Designing an antibody Fv against a MarR family transcriptional regulator

The target is a MarR family transcriptional regulator: MDQIRLREQRFDERAYLFVLSALEHSQTKLTERRHITGPELAHACRDLALQRFGVMAKVVLDHWGIRSTLDIGDIVFTLVDLGLLISQPQDSRDDFYGVFDFADAFDREYPWSTTHV

The starting Fv, numbered sequentially along each of VH and VL: VH: EVQLVQSGAEVKKPGASVKVSCKASGYTFTRDNLHWVRQAPGQGLEWIGGIVPIFSITKYRQKFQGRVTMTADTSTSTVYMELSSLRSEDTAVYYCARLKTTKRDGRYNFYLDVWGQGTLVTVSS VL: DVQVTQSPSSLSASVGDRVTITCRSSQSLLSLFGNNHLSWYLHKPGKAPQLLIYEASTRASGVPDRFSGSGSGTDFTLTISSLQPEDFATYYCMQYRYSTLTFGQGTKVEIK

Here is the predicted structure of the unmutated complex.
């Protein structure tokens, strides 16, 4: 974790452990282990967060500094840079851009207010 | 069998604090989240907040922010709710409840499936 | 804050009656995934609350089929088709869409 802090300071240590858990979670859904794409890992993070934290999912991820799918990408490539994950040549940080909106995925905290009256 | 067992009734004076415990058994304590709900006499159910026990990450209803603190002790599988600066309107039965998450057809639902027996807190002058 | 309002506050009914309770939310409870984040609970004095309905219309396991839920968006209904002696209780709707849990004020169903 000290090497991670030298490279990246936006995320709680548990954010990195969570992303690693989500990668393993995605493998348990497969008949055989394979490379998981950026979008697949982003969706695995959504699924694991909802499964573990329910209505608390967004506040937990926010507490760890994860507010977008691009943040997941930044965590992944920090782990790749440190040799804790292996990437494929076609993998890019940009694969994580806009995979889903967090408010949509975890239900919005503040309401849409157009027709109350 | 899944059970939530709460501490006993409390009588407090205005301005004091109360700490209610909720001991979980029959499931993996660190896997599920616990929430607190109260019912004042003649009133409905009111959500107070919730805790993710493994990380002690909390969310409180805005009305209780600054007066409520929830903590977890994973070694004893126990959650605590402490409410400070008590007022007479805080007289209520306080419940802990487990939040269950289900997935159907790619859609998630959340509901409180197991409840503690309730703890009466009376705030009297 | 999301407001959730039940109607009526109380009602009197006899065994065998059809009972209808409504729940109105100040904000839509229809998620962007297409499900309504509303549930119904039953609460008897001296007992913990009990889940009846989730996703607006899905009965929880073990709940008799005389209980049904309907509605979408902001307006929801719990119907008890033929009231039984064990159904005299207070009923609550609860929203769970906005990363919060909000109960309605409750509807007390009493013996006539």
């Amino acid at each position: 974790m000290d090497q991670i802090r030298l490279r990246e300071q936006r995320f709680d240590e548990r954010a990195y452990l969570f992303v690693l858990s989500a990668l393993e979670h995605s493998q348990t859904k497969l008949t055989e282990r394979r490379h998981i794409t950026g979008p697949e890992l982003a969706h695995a993070c959504r699924d694991l967060a909802l499964q573990r934290f329910g209505v608390m999912a967004k506040v937990v991820l926010d507490h760890w500094g994860i507010r977008s799918t691009l943040d997941i990408g930044d965590i992944v490539f920090t782990l790749v840079d440190l040799g804790l994950l292996i990437s494929q040549p076609q993998d890019s940080r940009d694969d994580f851009y806009g995979v889903f909106d967090f408010a949509d995925a975890f239900d919005r905290e503040y309401p849409w207010s157009t027709t109350h009256v | 069998e899944v059970q939530l067992v709460q501490s006993g009734a409390e009588v407090k004076k205005p301005g004091a604090s109360v700490k209610v415990s909720c001991k979980a058994s029959g499931y993996t304590f660190t896997r599920d989240n616990l929430h607190w709900v109260r019912q004042a006499p003649g009133q409905g159910l009111e959500w107070i907040g919730g805790i993710v026990p493994i990380f002690s990450i909390t969310k409180y209803r805005q009305k209780f922010q600054g007066r409520v603190t929830m903590t977890a002790d994973t070694s004893t599988s126990t959650v605590y709710m402490e409410l400070s600066s008590l007022r007479s309107e805080d007289t209520a039965v306080y419940y802990c409840a487990r939040l269950k998450t289900t997935k159907r057809d790619g859609r998630y639902n959340f509901y409180l499936d197991v409840w503690g027996q309730g703890t009466l807190v009376t705030v009297s002058s | 804050d999301v407001q959730v309002t039940q109607s009526p506050s109380s009602l009197s009914a006899s065994v065998g009656d059809r009972v209808t309770i409504t729940c109105r939310s100040s904000q839509s409870l229809l998620s962007l995934f297409g499900n309504n984040h509303l549930s119904w609970y039953l609460h008897k004095p001296g007992k913990a609350p009990q889940l009846l309905i989730y996703e607006a219309s899905t009965r929880a396991s073990g709940v008799p089929d005389r209980f049904s839920g309907s509605g979408s968006g902001t307006d929801f209904t719990l119907t008890i088709s033929s009231l039984q002696p064990e159904d005299f209780a207070t009923y609550y709707c609860m929203q769970y869409r906005y990363s919060t849990l909000t109960f309605g004020q409750g509807t007390k169903v009493e013996i006539k």

All structures and outcomes here are computed predictions, untested by experiment.

VH N33 hydrogen-bonds to the backbone of target F53. Is VH N33->M affinity-enhancing, affinity-reducing or neutral? Affinity-reducing, by prediction, so the starting design remains the reference. No reliable pose emerges, but methionine's side chain probably cannot replace that bond.

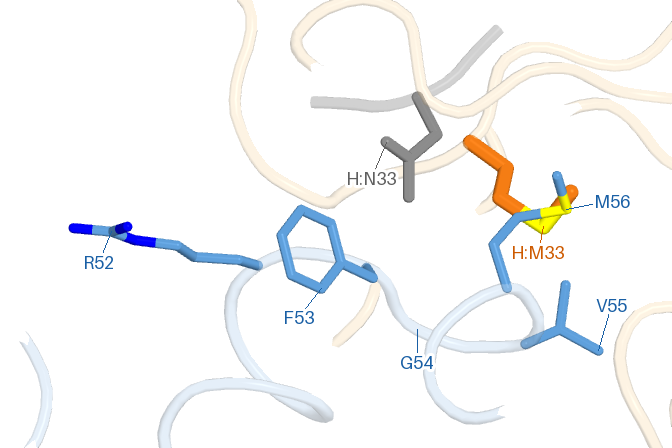
VH N33->M laid onto the earlier pose near target F53 and M56, with the old side chain gray, the new orange and target residues blue. Throughout, dashed lines are the polar contacts of just the one model drawn; the text follows the consensus of the predictions, so the two can differ.

VH L99 rests against target V55. Which label fits VH L99->E: beneficial, detrimental or neutral? Strongly beneficial in the model, and this becomes the reference. Glutamate keeps the contact and adds a hydrogen bond to the V55 backbone, likely anchoring the loop. VH N33 and V52 also gain packing against target M56 and V60, respectively.

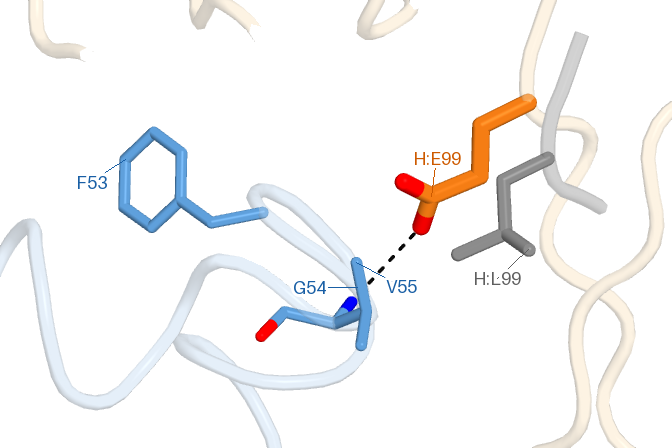
VH L99->E beside target F53, G54 and V55.

VH E99 holds that backbone, VH Y108 hydrogen-bonds to target D47 and touches L50 and Q51, and VL S28 grazes target E109. Is VH E99->D / VH Y108->L / VL S28->D a weaker or stronger partner? Much weaker, the model predicts. The pose shifts, both hydrogen bonds vanish and leucine retains only L50. Aspartate may be too short to reach the backbone, though no replacement is isolated here.

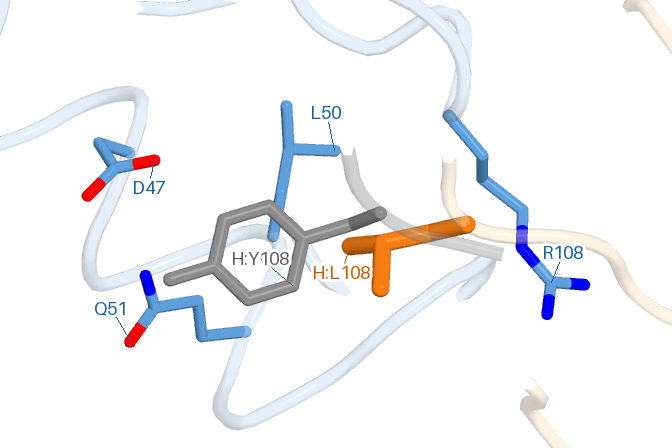
VH Y108->L beside target D47, L50 and Q51.

VH F55 touches target R14, F53 and W64, VH Y108 bonds to target D47, and VL L32 meets target Y110 and W112. Does VH F55->I / VH Y108->F / VL L32->I enhance affinity, reduce it or neither? Predicted affinity is about the same, and the reference stays. VH I55 contacts target F53 and V60, VH F108 keeps L50 and Q51, and VL I32 moves to D104. Gains and losses may cancel.

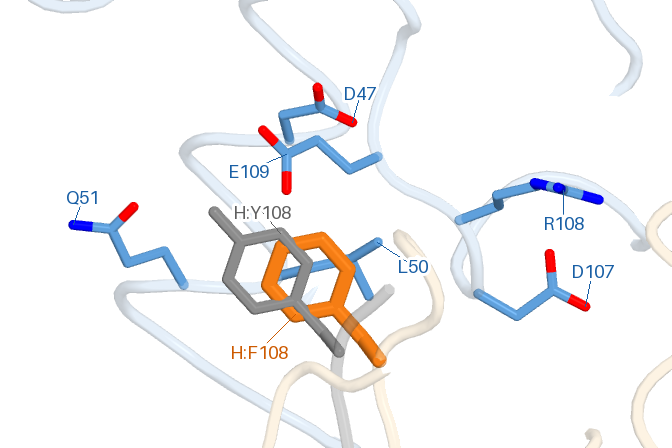
VH Y108->F with target D47, L50, Q51 and R108.

VH Y108 still bonds to target D47 and VL L32 meets target Y110 and W112, while VL T100 has no lasting contact. Is VH Y108->F / VL L32->I / VL T100->P beneficial, detrimental or neutral? Beneficial, as computed, and all three enter the reference. In a shifted pose, VH F108 covers target D47, L50 and Q51, VL I32 meets target D104 and A105, and VH K59 gains a salt bridge to target E109. Proline makes no steady contact but may shape CDR-L3. The advantage over the previous variant could come from proline, from keeping VH F55, or both.

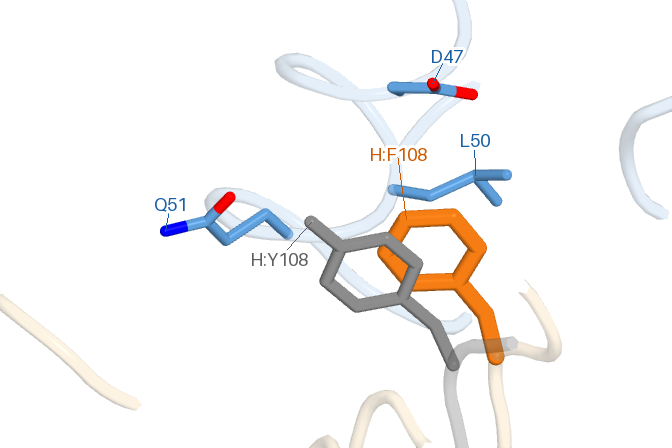
VH Y108->F beside target D47, L50 and Q51.

VL Y98 lies against target R108. Does VL Y98->H make a weaker or stronger partner? Stronger, by prediction, and it becomes the reference. Histidine lies against target Y110 instead, and neighboring VL S99 gains packing with target E109. The smaller ring seems to suit this target loop.

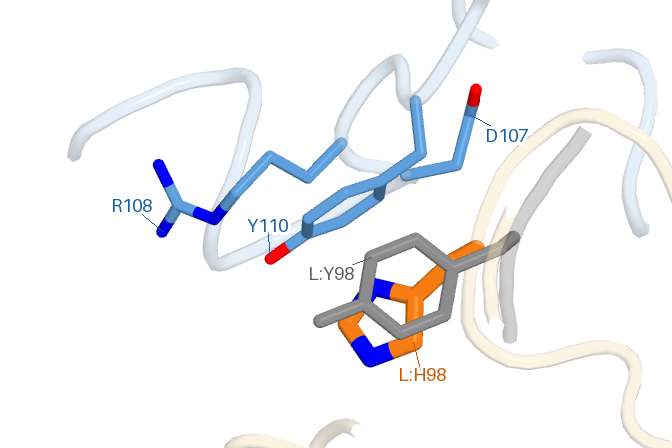
VL Y98->H beside target D107, R108 and Y110.

VH N33 now touches target M56 as well as bonding to the F53 backbone. How would you classify VH N33->W for affinity? Sharply affinity-reducing in the model. The pose is uncertain, but as with methionine, a larger, greasier side chain probably cannot reproduce asparagine's close polar fit.

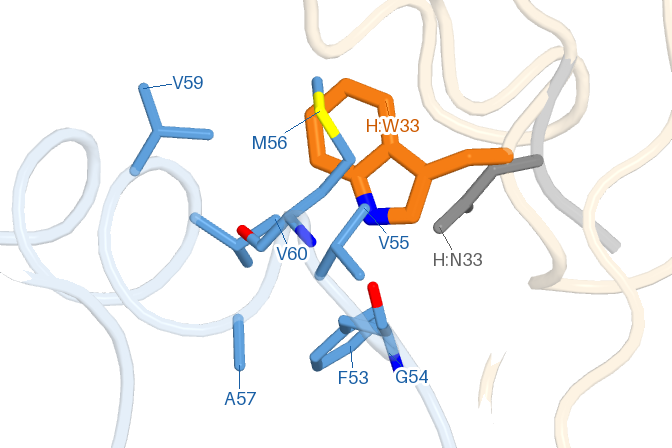
VH N33->W laid onto the earlier pose near target F53 and M56.

VL H98 sits against target Y110. Is VL H98->F beneficial, detrimental or neutral? Detrimental, the model predicts. Phenylalanine turns to target R108, as tyrosine does, and VL D1 and R97 lose bonds to the backbone of target W112 and A103. Histidine's size or ring nitrogens may matter more than aromaticity alone.

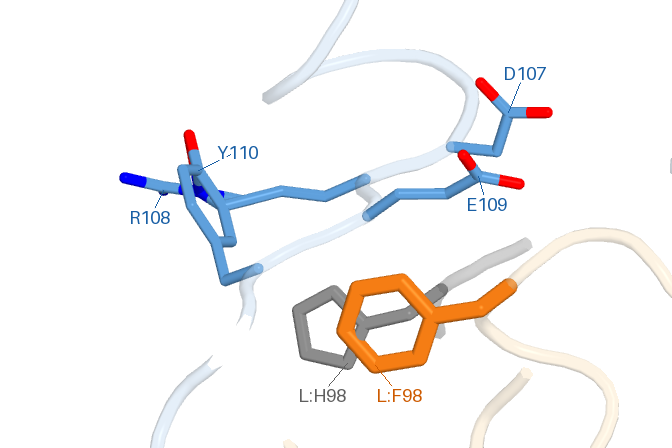
VL H98->F beside target R108 and Y110.

VL F33 leans on target R46 and L50. Is VL F33->I a weaker or stronger partner? Weaker, as modelled. Isoleucine only grazes R46, and VL Q27 and I32 lose packing with target Y110 and A105. The branched side chain may unsettle CDR-L1 beyond its own lost contacts.

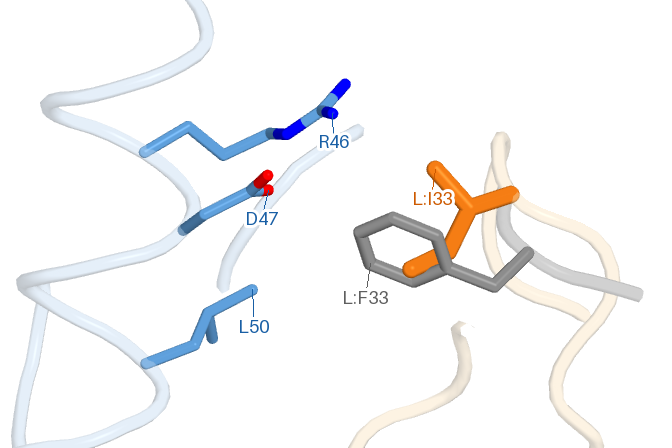
VL F33->I beside target R46, D47 and L50.

VH R31 brushes target R52, VH E99 bonds to the target V55 backbone, and VL H37 has no stable contact. Is VH R31->S / VH E99->F / VL H37->G affinity-enhancing, affinity-reducing or neutral? Predicted affinity falls. Serine and glycine add no contacts, while phenylalanine touches V55 without the hydrogen bond. That loss is a plausible cause, though the other replacements may contribute.

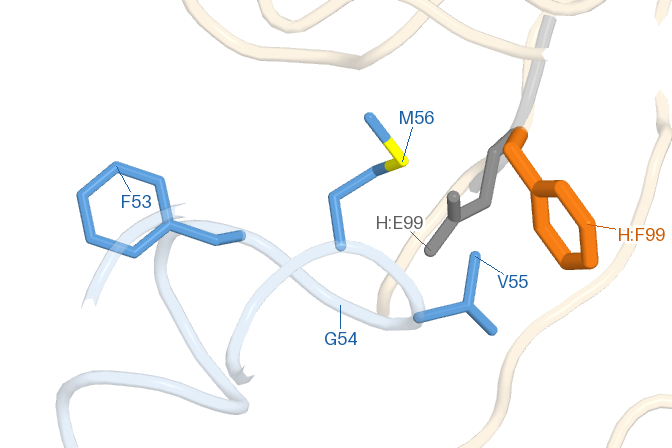
VH E99->F beside target G54, V55 and M56.

VH F108 covers target D47, L50 and Q51. Which label fits VH F108->H: beneficial, detrimental or neutral? Detrimental, by prediction. Histidine keeps L50 and reaches target G54 but gives up D47 and Q51. A smaller, more polar ring probably covers this helix face less well.

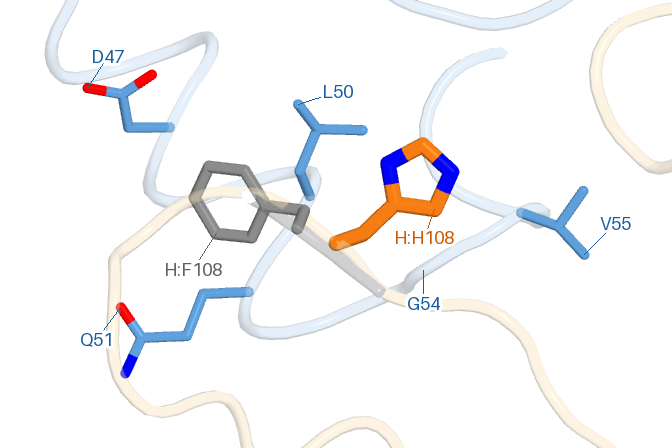
VH F108->H beside target D47, L50, Q51 and G54.

VH I57 touches target V59, V60 and H63, while VH K59 touches target M56 and V59 and pairs with E109. VL R97 bonds to the backbone of target A103, D104 and F106. Is VH I57->L / VH K59->N / VL R97->N weaker or stronger? Weaker, in the model. Leucine loses V59, VH N59 keeps its packing without the salt bridge, and VL N97 merely brushes target F106 and D107. The long basic side chains may be missed, but the effects cannot be separated.

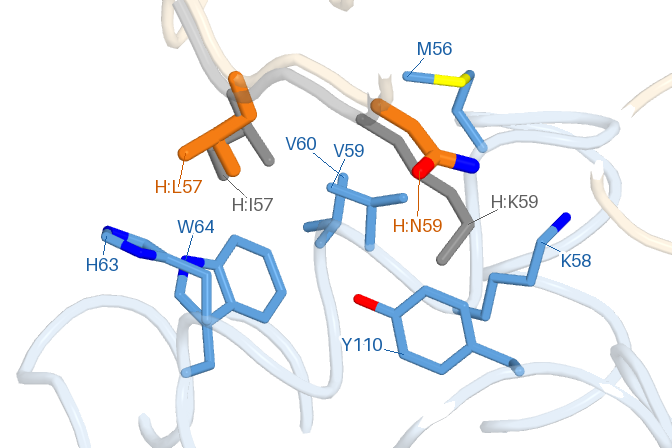
VH I57->L / VH K59->N beside target M56, V59, V60 and H63.

VH G50 makes only glancing contact with target M56. Does VH G50->I enhance affinity, reduce it or neither? It greatly reduces predicted affinity. Isoleucine does press against M56, but the pose shifts and VH N33 and H35 lose their contacts with it. Glycine probably leaves room that the target methionine needs.

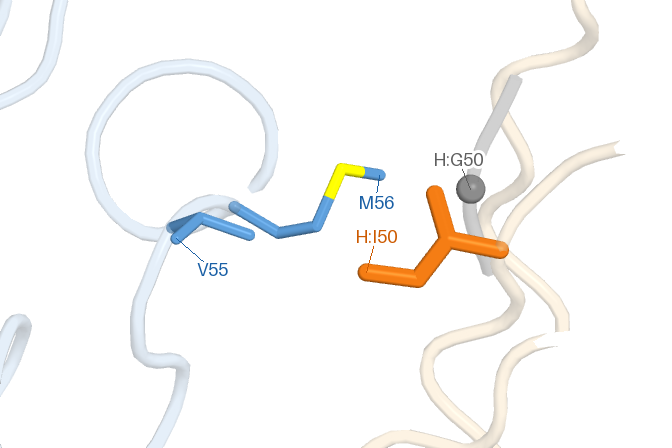
VH G50->I beside target V55 and M56.

VH F55 touches target R14, F53 and W64, VL F33 meets target R46 and L50, and VL Y96 meets target V55. Is VH F55->Y / VL F33->Q / VL Y96->A beneficial, detrimental or neutral? About neutral, as computed, so the reference stays. Tyrosine keeps all three contacts, glutamine grazes target R46 and D47, and alanine scarcely reaches V55. Either the two VL rings are dispensable in this combination or tyrosine offsets their loss; the contacts do not settle it.

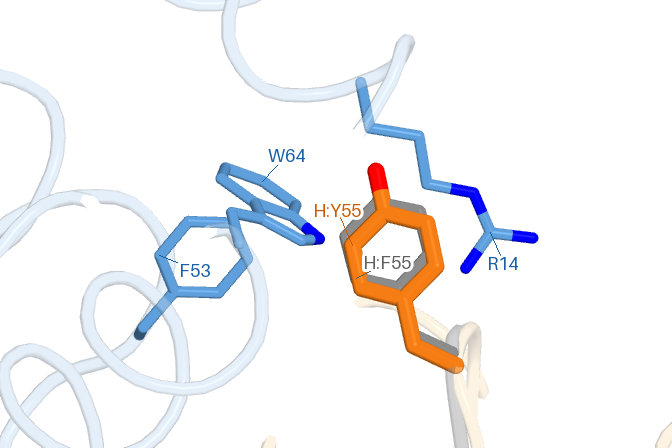
VH F55->Y beside target R14, F53 and W64.

VL S99 hydrogen-bonds to target E109, and its backbone pairs with those of target R108 and Y110. Is VL S99->W a weaker or stronger partner? Weaker, the model predicts. Tryptophan reaches target V55, M56 and V59 and bonds to D107, but the bonds to E109 and Y110 disappear. Its bulk seems to disrupt the fit between the two loops.

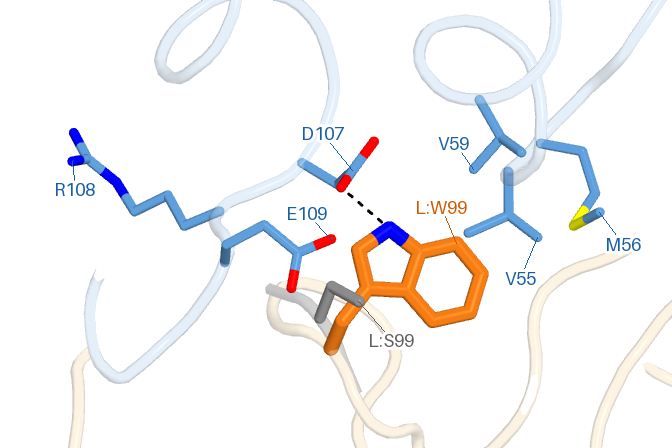
VL S99->W among target V55, M56, V59, D107 and E109.

VL F33 rests on target R46 and L50. Is VL F33->R affinity-enhancing, affinity-reducing or neutral? Strongly affinity-reducing, by prediction. In a shifted pose, arginine sits near the positive R46 and forms a salt bridge with target E109, while VH K59 loses its own. Charge repulsion and competition for E109 are likely causes.

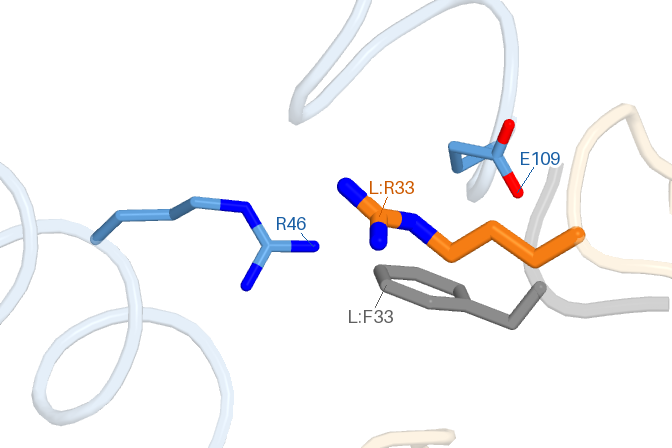
VL F33->R near target R46 and E109, with the old binder laid onto the new pose.

The best design, predicted to be far better than the start, carries VH L99->E / VH Y108->F / VL L32->I / VL Y98->H / VL T100->P: VH: EVQLVQSGAEVKKPGASVKVSCKASGYTFTRDNLHWVRQAPGQGLEWIGGIVPIFSITKYRQKFQGRVTMTADTSTSTVYMELSSLRSEDTAVYYCAREKTTKRDGRFNFYLDVWGQGTLVTVSS VL: DVQVTQSPSSLSASVGDRVTITCRSSQSLLSIFGNNHLSWYLHKPGKAPQLLIYEASTRASGVPDRFSGSGSGTDFTLTISSLQPEDFATYYCMQYRHSPLTFGQGTKVEIK

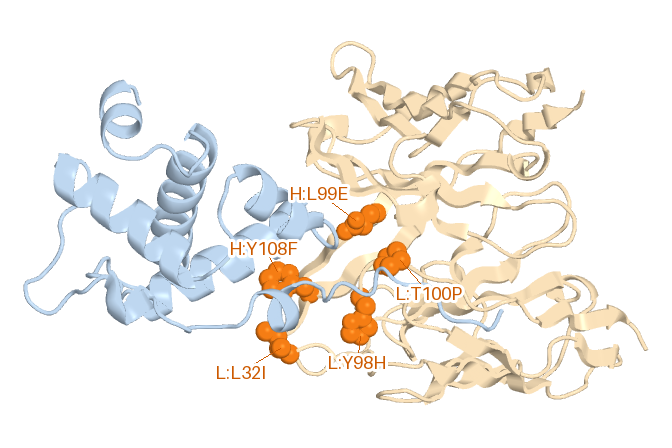
The final complex, with the target pale blue, the binder pale orange and side chains that differ from the start as orange spheres.

The predictions favor a binder that hydrogen-bonds to the backbone of target F53 and V55, using asparagine at VH 33 and glutamate at VH 99, the clearest single gain. Around these they favor glycine at VH 50 to leave room for target M56, phenylalanine at VH 108 over target L50, and probably an aromatic ring at VH 55 against target F53 and W64.

Along target A103 to Y110, they favor histidine at VL 98 and a small, polar serine at VL 99. VH K59 and VL I32, R97 and P100 also look worth keeping, though their support comes only from combined replacements. The predictions argue against extra bulk at VH 33, VH 50 and VL 99, and against isoleucine or, above all, arginine at VL 33 beside target R46.